The target was an AraC effector-binding domain-containing protein from Actinomycetes.

Target sequence (possibly a single domain): MTDTPDPSYLHAEPRTAVEFLEITRVPTVVRKMTDHPMSDMAAVFDSTFTALFPLLEVEGIKPVGPAFSLHHRMPTETSTFEVGVPVDRLLAEAVTTDSGVVLESSSLPGGSIATVSHLGPYDDLGEAWDEFTGRVMDGGAAPQLPFWEVYVTEPGPGADPASMRTDLYTMVGD

Starting nanobody, numbered sequentially rather than by an antibody scheme: DVQLQESGGGLVQAGGSLRLSCAASGSITDTFLAGWWRQAPGKEREFVARIGLGYSTRLADSVKGRFTISIDSAENTLALQMNRLKPEDTAVYYCFAEGRDKYWGQGTQVTVSS

Structure prediction before any mutation:
Amino acid sequence: MTDTPDPSYLHAEPRTAVEFLEITRVPTVVRKMTDHPMSDMAAVFDSTFTALFPLLEVEGIKPVGPAFSLHHRMPTETSTFEVGVPVDRLLAEAVTTDSGVVLESSSLPGGSIATVSHLGPYDDLGEAWDEFTGRVMDGGAAPQLPFWEVYVTEPGPGADPASMRTDLYTMVGD
Amino acid sequence: DVQLQESGGGLVQAGGSLRLSCAASGSITDTFLAGWWRQAPGKEREFVARIGLGYSTRLADSVKGRFTISIDSAENTLALQMNRLKPEDTAVYYCFAEGRDKYWGQGTQVTVSS
């Protein structure tokens, strides 16, 4: 057994029904974006991970789960969000990489959450969120900020969109 | 607290268009749900459109293809673009947002003449 535990929000099998979990806070290394265009997300992901993984290697920090984006507000044409990975150890201080990307320690929240897996293309994520939010409310809970997406599968050329998996998470309250 | 105020209502002929706006005193994007409901005389308030987490949108079946909902975060306003209006769309339209609490606007009258 390694001493690199999986984050409590992860699950090997897709969650086809909404599940409510109690999770612990998870340390992360991220790039933070404020009021940034949602149309630019692919470029943000590409530049972030090009800088992030070499930094983690140099620092001896291990990713412990897939890439995510965490949003601090309801997105519009822009959002305020974090892009990164969960880690086994925090970065001691923020680092400006050679490409100008600033990487820093943060966290995914602990507490009560709801989650479901979306199996399908990214173009359907909006509908998936609407259905998910509806199911959470039908269960008697209220979605709360922040919310995040975990990109369990990575997109690639020729990838089957029906086999893509994105797990959805939101904080919940009564 | 969030306070909501609608504008853009009025009288329009069938087939016409109107754009409703809802100004918010607090940040509307700090809610998880924002949308529009309407109430015709003698009827219960009914769902029209909403926008939520993941920038997800939903419209009532009766308005799909005719109405569009959006948020302008710079102006902190929620908008409802209403096209190909029908007399059945005549109602008071209410802006709605939900976060920790539920917030309603005062309403704006839309009247569609045949």
């Amino acid at each position: 057994m390694t001493d690199t535990p999986d984050p409590s929000y992860l699950h090997a099998e897709p969650r086809t029904a909404v599940e409510f979990l109690e999770i612990t806070r998870v340390p992360t290394v991220v790039r933070k974006m404020t009021d940034h265009p949602m149309s630019d997300m692919a470029a943000v992901f590409d530049s972030t991970f090009t800088a992030l993984f070499p930094l983690l290697e140099v620092e001896g920090i291990k990713p412990v789960g897939p890439a995510f984006s965490l949003h601090h507000r309801m997105p519009t044409e822009t959002s305020t969000f974090e892009v990164g990975v969960p880690v086994d150890r925090l970065l001691a201080e923020a680092v400006t990489t050679d490409s100008g990307v600033v990487l820093e320690s943060s966290s995914l929240p602990g507490g009560s959450i709801a989650t479901v897996s979306h199996l399908g293309p990214y173009d359907d994520l909006g509908e998936a969120w609407d259905e998910f939010t509806g199911r959470v409310m039908d269960g008697g809970a209220a979605p709360q900020l922040p919310f995040w997406e975990v990109y369990v599968t990575e997109p690639g050329p020729g990838a089957d969109p029906a086999s893509m998996r994105t797990d959805l998470y939101t904080m919940v309250g009564d | 607290d969030v306070q909501l105020q609608e504008s853009g209502g009025g009288l329009v002929q069938a087939g016409g268009s109107l754009r409703l706006s809802c100004a918010a005193s607090g940040s509307i994007t700090d809610t998880f749900l924002a949308g529009w409901w309407r109430q015709a005389p003698g009827k219960e308030r009914e769902f029209v459109a909403r926008i939520g987490l993941g920038y997800s949108t939903r419209l009532a079946d009766s308005v799909k293809g005719r109405f569009t909902i959006s948020i302008d975060s710079a102006e902190n306003t929620l908008a409802l673009q209403m096209n190909r209006l029908k007399p059945e769309d005549t109602a008071v339209y209410y802006c709605f947002a939900e976060g920790r609490d539920k917030y309603w606007g005062q309403g704006t009258q839309v009247t569609v003449s045949s």

Every structure and outcome here was computed, and none rests on a binding measurement.

## Variant 1: R50D

R50D: probably a much worse binder than the starting design, by prediction. Arg50, in the binder's CDR2, had formed a salt bridge with Asp130 on a target helix. With aspartate in its place, the complex could not be modelled reliably, so there were no new contacts to interpret. The substitution shortened the side chain and reversed its charge, which plausibly turned an attraction to Asp130 into repulsion. The starting design remained the reference, the best design so far and the basis for the next variant.

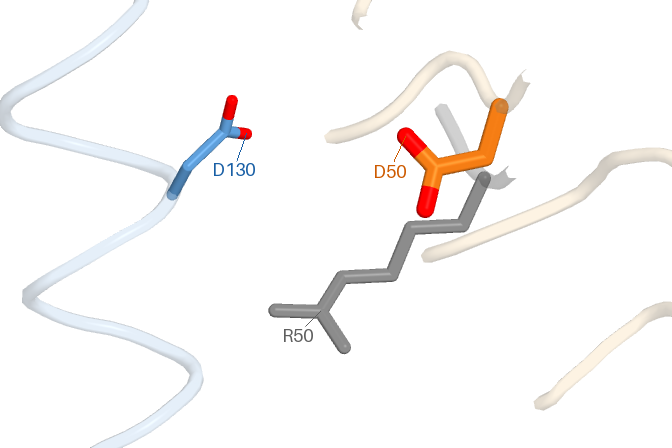
R50D beside target Asp130, with the old side chain in gray, the new one in orange and the target in blue. Only one of the repeated predictions is pictured each time, with dashes for its possible hydrogen bonds; only those that persist from model to model count as bonds in the text.

## Variant 2: I28T

Against the reference, I28T likely lost on predicted binding. Ile28, in CDR1, had only grazed target Met74, and the smaller, more polar threonine made no consistent contact. The larger change was next door, where binder Thr29 lost its packing against target Arg73 and Met74, along with its backbone-to-backbone hydrogen bond to Met74. Ile28 may therefore have mattered mainly by holding CDR1 in a shape that let its neighbour meet this target loop. Isoleucine was retained.

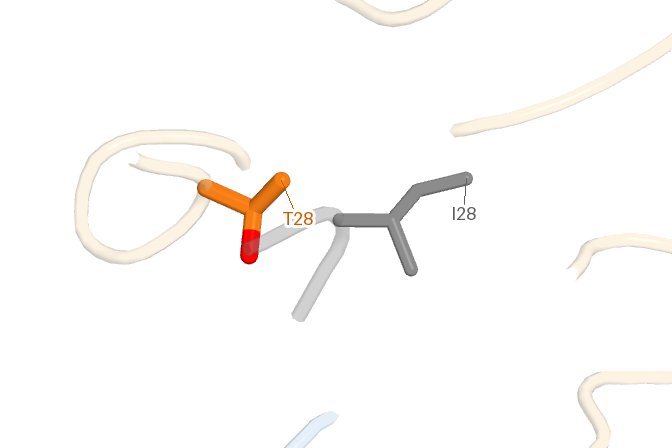
I28T, with the old binder laid onto the new pose and no target residue near enough to be drawn.

## Variant 3: L53F

With L53F, predicted binding came out stronger than for the reference. Leu53, in CDR2, had rested against the target's aromatic Trp129 and Phe147. Phenylalanine kept both and also reached Met74, Pro143, Gln144 and Leu145. Elsewhere, binder Phe32 gained contact with target Thr133, and binder Tyr55 with target Met38.

The broad, nonpolar ring seemed to fill this largely hydrophobic pocket more completely than leucine had, and may have helped the nearby side chains settle against the target. L53F was carried forward as the new reference.

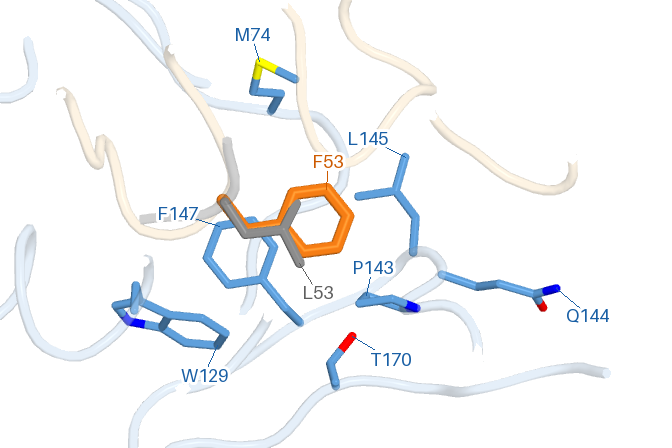
L53F among target Met74, Trp129, Pro143, Gln144, Leu145, Phe147 and Thr170.

## Variant 4: Y55G

Y55G was likely a setback for predicted binding. Tyr55, also in CDR2, had lain across target Met38, Pro75 and Thr76, all in loops. Glycine, with no side chain, kept only a faint touch on Pro75. Binder Phe32 also lost target Thr133, while Ser73 in the binder's framework gained a hydrogen bond to target Thr76. That bond apparently did not make up for the surface left uncovered, and Tyr55 stayed.

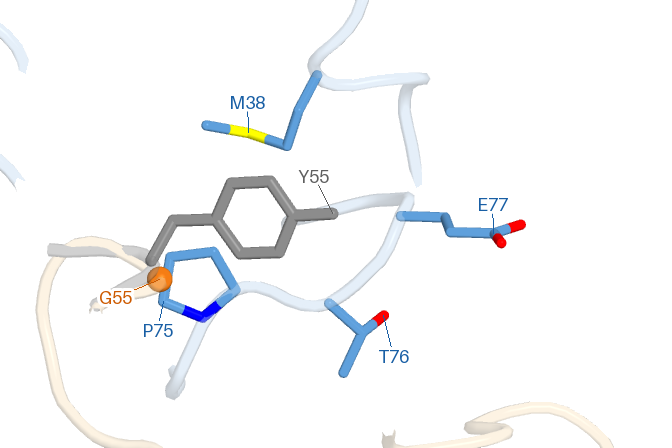
Y55G near target Met38, Pro75, Thr76 and Glu77.

## Variant 5: G54N

Carrying G54N, the modelled complex appeared far less stable than the reference. Gly54 sat between the two aromatic residues of CDR2, in light contact with target Pro75, Gly126, Trp129 and Phe147. The asparagine variant gave no trustworthy binding arrangement, so the explanation had to come from the glycine's surroundings. There may have been no room for a side chain so close to the target, or the loop may have needed a backbone conformation that glycine adopts most easily. The substitution was dropped.

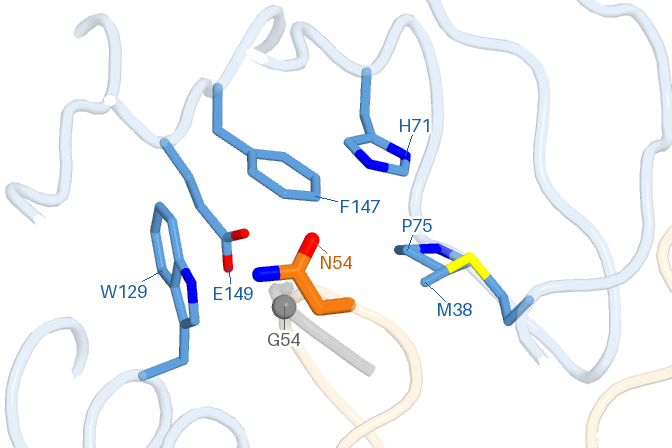
G54N laid onto the earlier design's pose, with target Met38, His71, Pro75, Trp129, Phe147 and Glu149.

## Variant 6: F53Y

The F53Y variant was predicted to lose affinity relative to the reference. Tyrosine still met target Trp129, Leu145 and Phe147, but gave up the contacts Phe53 had made with Met74, Pro143 and Gln144. Binder Thr29 also lost its packing against target Met74, and binder Ser56 lost target Asp130.

The only chemical difference was a hydroxyl group. Burying one is costly without a hydrogen-bond partner, and none was seen on the target. Its polarity or extra length may have shifted the ring within the pocket. Phe53 was kept.

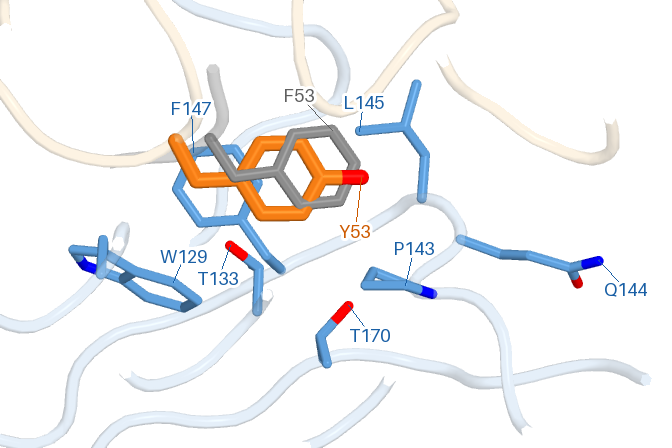
F53Y with target Trp129, Thr133, Pro143, Gln144, Leu145, Phe147 and Thr170.

## Variant 7: T31F

T31F: probably a better binder than the reference, by prediction. Thr31, in CDR1, had made only marginal contact with target Met74, and the much larger phenylalanine did no more. The contacts therefore did not explain the gain. The ring might have supported the conformation of CDR1 from within the binder, but that remained conjecture. The design carrying L53F/T31F became the reference.

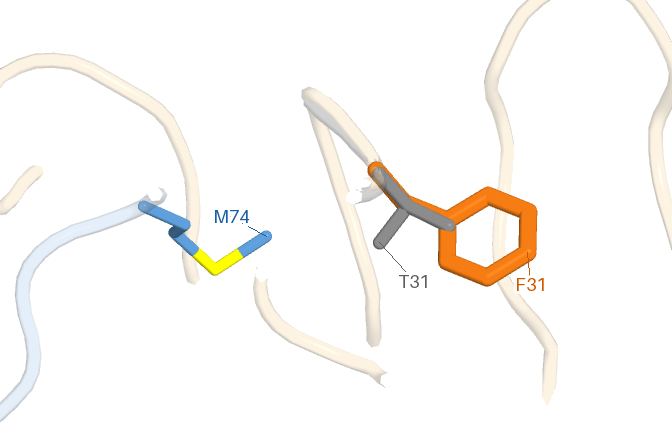
T31F near target Met74.

## Variant 8: F32W

Against the reference, F32W likely lost by a wide margin on predicted binding. Phe32, in CDR1, had sat against Thr133 and Met137 on a target helix and Pro143 on a strand. Tryptophan touched the same residues. The only loss was a contact that binder Tyr55 made with target Glu77 in the current reference, which seemed too little to account for so large a drop. The bulkier indole may have fitted poorly in a space suited to a phenyl ring. Phe32 was retained.

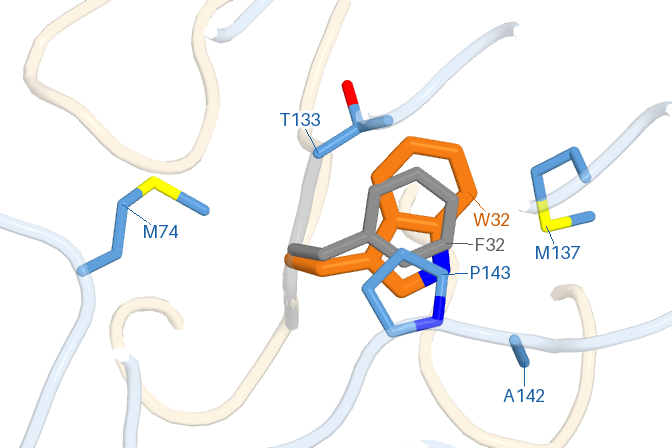
F32W with target Met74, Thr133, Met137, Ala142 and Pro143.

## Variant 9: I51Y

With I51Y, predicted binding came out much weaker than for the reference. Ile51, in CDR2, had only brushed target Met74 and Pro75. Tyrosine pressed against Met74 and formed a hydrogen bond to the backbone of Pro75. Binder Phe32 gained target Ala142 but lost Thr133, and binder Tyr55 lost target Glu77. Binder Arg58 gained contact with target Asp130, and binder Ser73 a hydrogen bond to target Thr76.

The added contacts did not explain the outcome. Isoleucine at this position usually faces into the body of a nanobody, so a large ring may have strained CDR2 or displaced it against the target. Ile51 stayed.

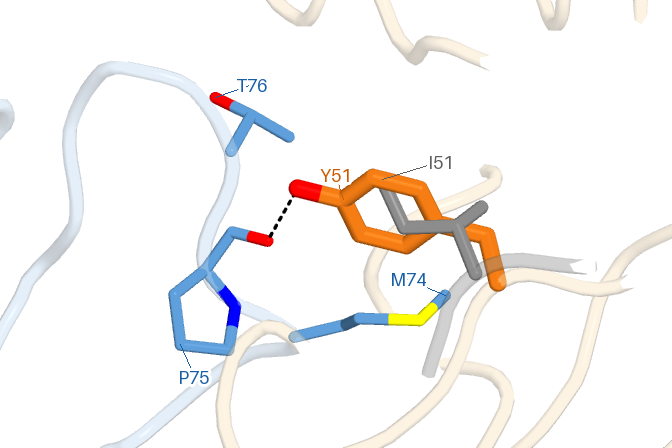
I51Y beside target Met74, Pro75 and Thr76.

## Variant 10: Y55L

Y55L was likely a wash for predicted binding. Leucine preserved the tyrosine's contacts with target Met38, Pro75 and Thr76, losing only Glu77. Elsewhere, binder Ser56, Arg58 and Glu98 picked up target Trp129, Asp130 and Met137, respectively.

Read alongside the glycine variant, this suggested that position 55 needed enough side chain to cover the patch, but neither an aromatic ring nor a hydroxyl. With no clear advantage for leucine, the reference kept Tyr55.

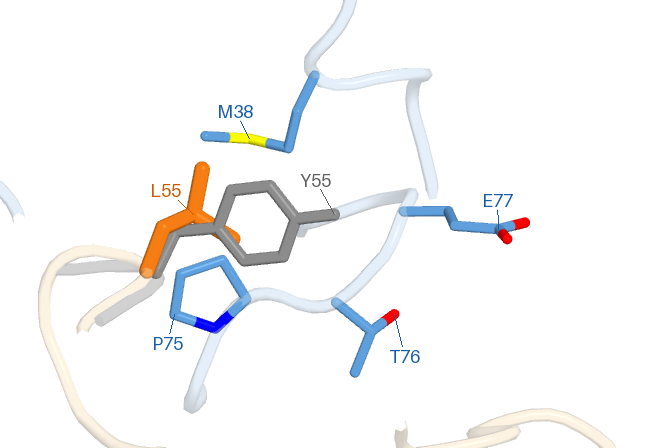
Y55L with target Met38, Pro75, Thr76 and Glu77.

## Variant 11: S56V

Carrying S56V, the modelled complex appeared less stable than the reference. Ser56, in CDR2, had fitted against Gly126 and Asp130 on the target helix. Valine kept Gly126 but traded Asp130 for Glu127, and binder Phe53 lost contact with target Pro143. A branched, nonpolar side chain was probably a poor match for this acidic surface, and its bulk may have nudged the loop enough to disturb Phe53. The substitution was not kept.

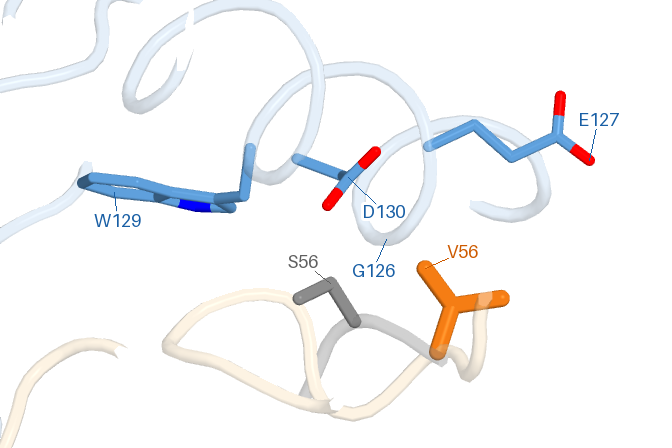
S56V with target Gly126, Glu127, Trp129 and Asp130.

## Variant 12: Y55T

The Y55T variant was predicted to have lower affinity than the reference. Threonine held on to target Pro75 but no longer reached Met38, Thr76 or Glu77. As with glycine, binder Phe32 lost target Thr133 and binder Ser73 gained a hydrogen bond to target Thr76. Binder Ser56 and Arg58 also gained target Trp129 and Asp130, respectively.

Those last gains had appeared with leucine too, so the difference probably lay in threonine being too short to span the patch. Tyr55 was again retained.

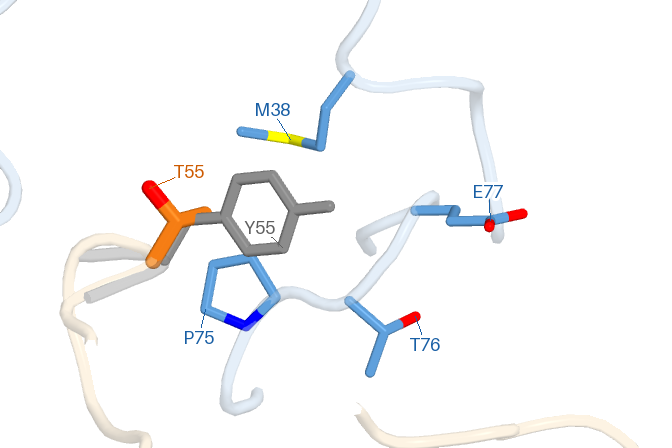
Y55T with target Met38, Pro75, Thr76 and Glu77.

## Variant 13: Y55H

Y55H: probably a neutral change for predicted binding. Histidine kept the tyrosine's contacts with target Met38, Pro75 and Thr76, lost Glu77, and added a hydrogen bond to the backbone of Thr76. That bond brought no evident net benefit.

Tyrosine, leucine and histidine differ widely in polarity, yet all covered Met38 and Thr76 as well as Pro75, which glycine and threonine did not. Reach thus seemed to matter more here than chemistry. The reference was unchanged.

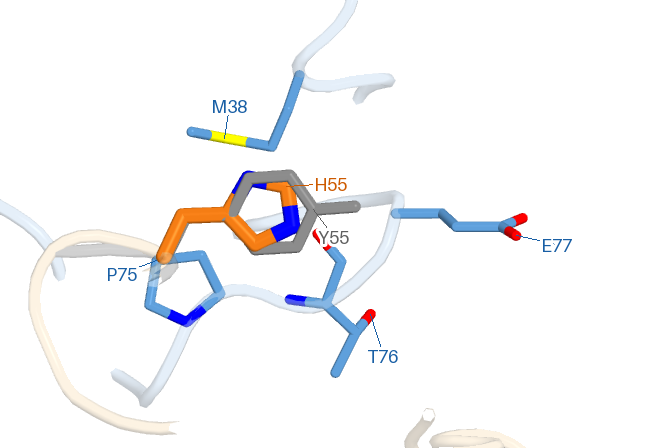
Y55H with target Met38, Pro75, Thr76 and Glu77.

## Variant 14: L33Q

Against the reference, L33Q likely won on predicted binding. Leu33, in CDR1, had lightly touched target Met74 and Asp130, and glutamine merely skimmed Met74. Binder Arg58 gained contact with target Asp130, while binder Tyr55 lost target Glu77.

Both shifts had also occurred in variants that did not improve, so the contacts offered no clear explanation. A polar amide may simply have suited the charged surroundings of Asp130 better than leucine did. L33Q joined L53F and T31F in the reference.

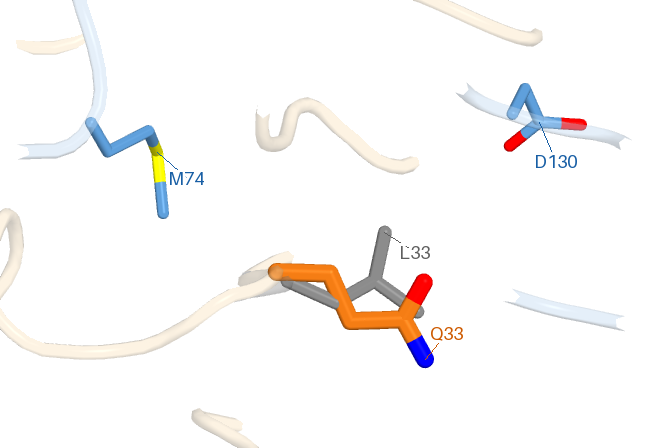
L33Q with target Met74 and Asp130.

## Variant 15: S56Q

With S56Q, predicted binding came out weaker than for the reference. Glutamine retained the serine's contact with target Gly126 but lost Asp130, as valine had. Since a polar and a nonpolar replacement both fared worse, polarity alone did not seem sufficient. Both were larger than serine, suggesting that a small side chain fitted best this close to the helix. Ser56 was kept.

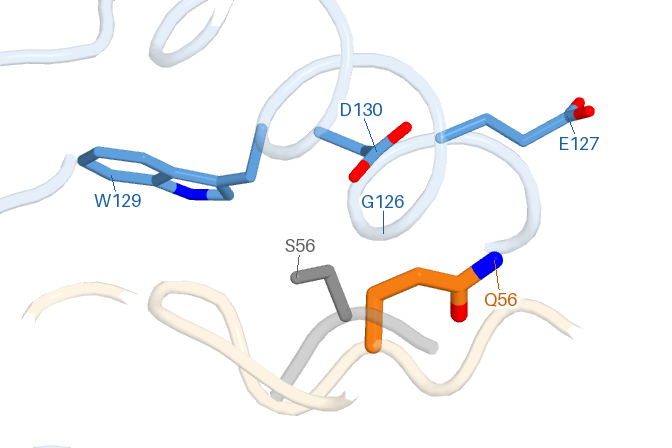
S56Q with target Gly126, Glu127, Trp129 and Asp130.

## Final design

The best design carried T31F/L33Q/L53F and was predicted to bind far better than the starting nanobody, with a confidently modelled interface.

Final sequence: DVQLQESGGGLVQAGGSLRLSCAASGSITDFFQAGWWRQAPGKEREFVARIGFGYSTRLADSVKGRFTISIDSAENTLALQMNRLKPEDTAVYYCFAEGRDKYWGQGTQVTVSS

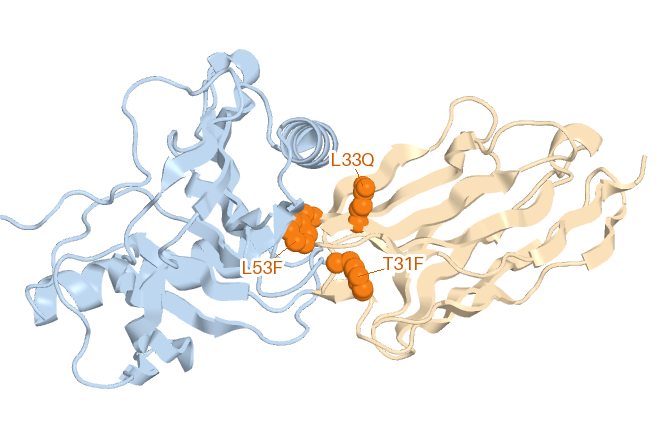
The whole final complex, with the target in pale blue, the binder in pale orange and the side chains changed by T31F/L33Q/L53F as orange spheres.

## What the predictions favored

The predictions favored an interface carried mainly by CDR2 and CDR1. At its centre, binder position 53 did best with phenylalanine, filling the pocket formed by target Met74, Trp129, Pro143, Gln144, Leu145 and Phe147. Binder Phe32 covered the adjoining Thr133, Met137 and Pro143. Position 55 needed a side chain long enough to span target Met38, Pro75 and Thr76, and tyrosine, leucine and histidine served about equally.

At target Asp130, the models favored a positive charge from binder Arg50 and a small neighbour in Ser56. The binder's Thr29 backbone bonded to target Met74, apparently supported by Ile28. Phe31 and Gln33 each helped, for reasons the contacts left open. In the final model, binder Arg58 also formed a salt bridge with Asp130, framework Ile71 lay against target Met74 and Thr76, and CDR3 Arg100 hydrogen-bonded to target Gln144, though none of these binder positions was varied.

The predictions weighed most heavily against an acidic residue at binder position 50, asparagine in place of Gly54, and larger rings at 32 and 51. They also disfavored threonine at 28, a hydroxyl on the ring at 53, short side chains at 55 and added bulk at 56. A close fit appeared to count for more than extra size or an extra hydrogen bond.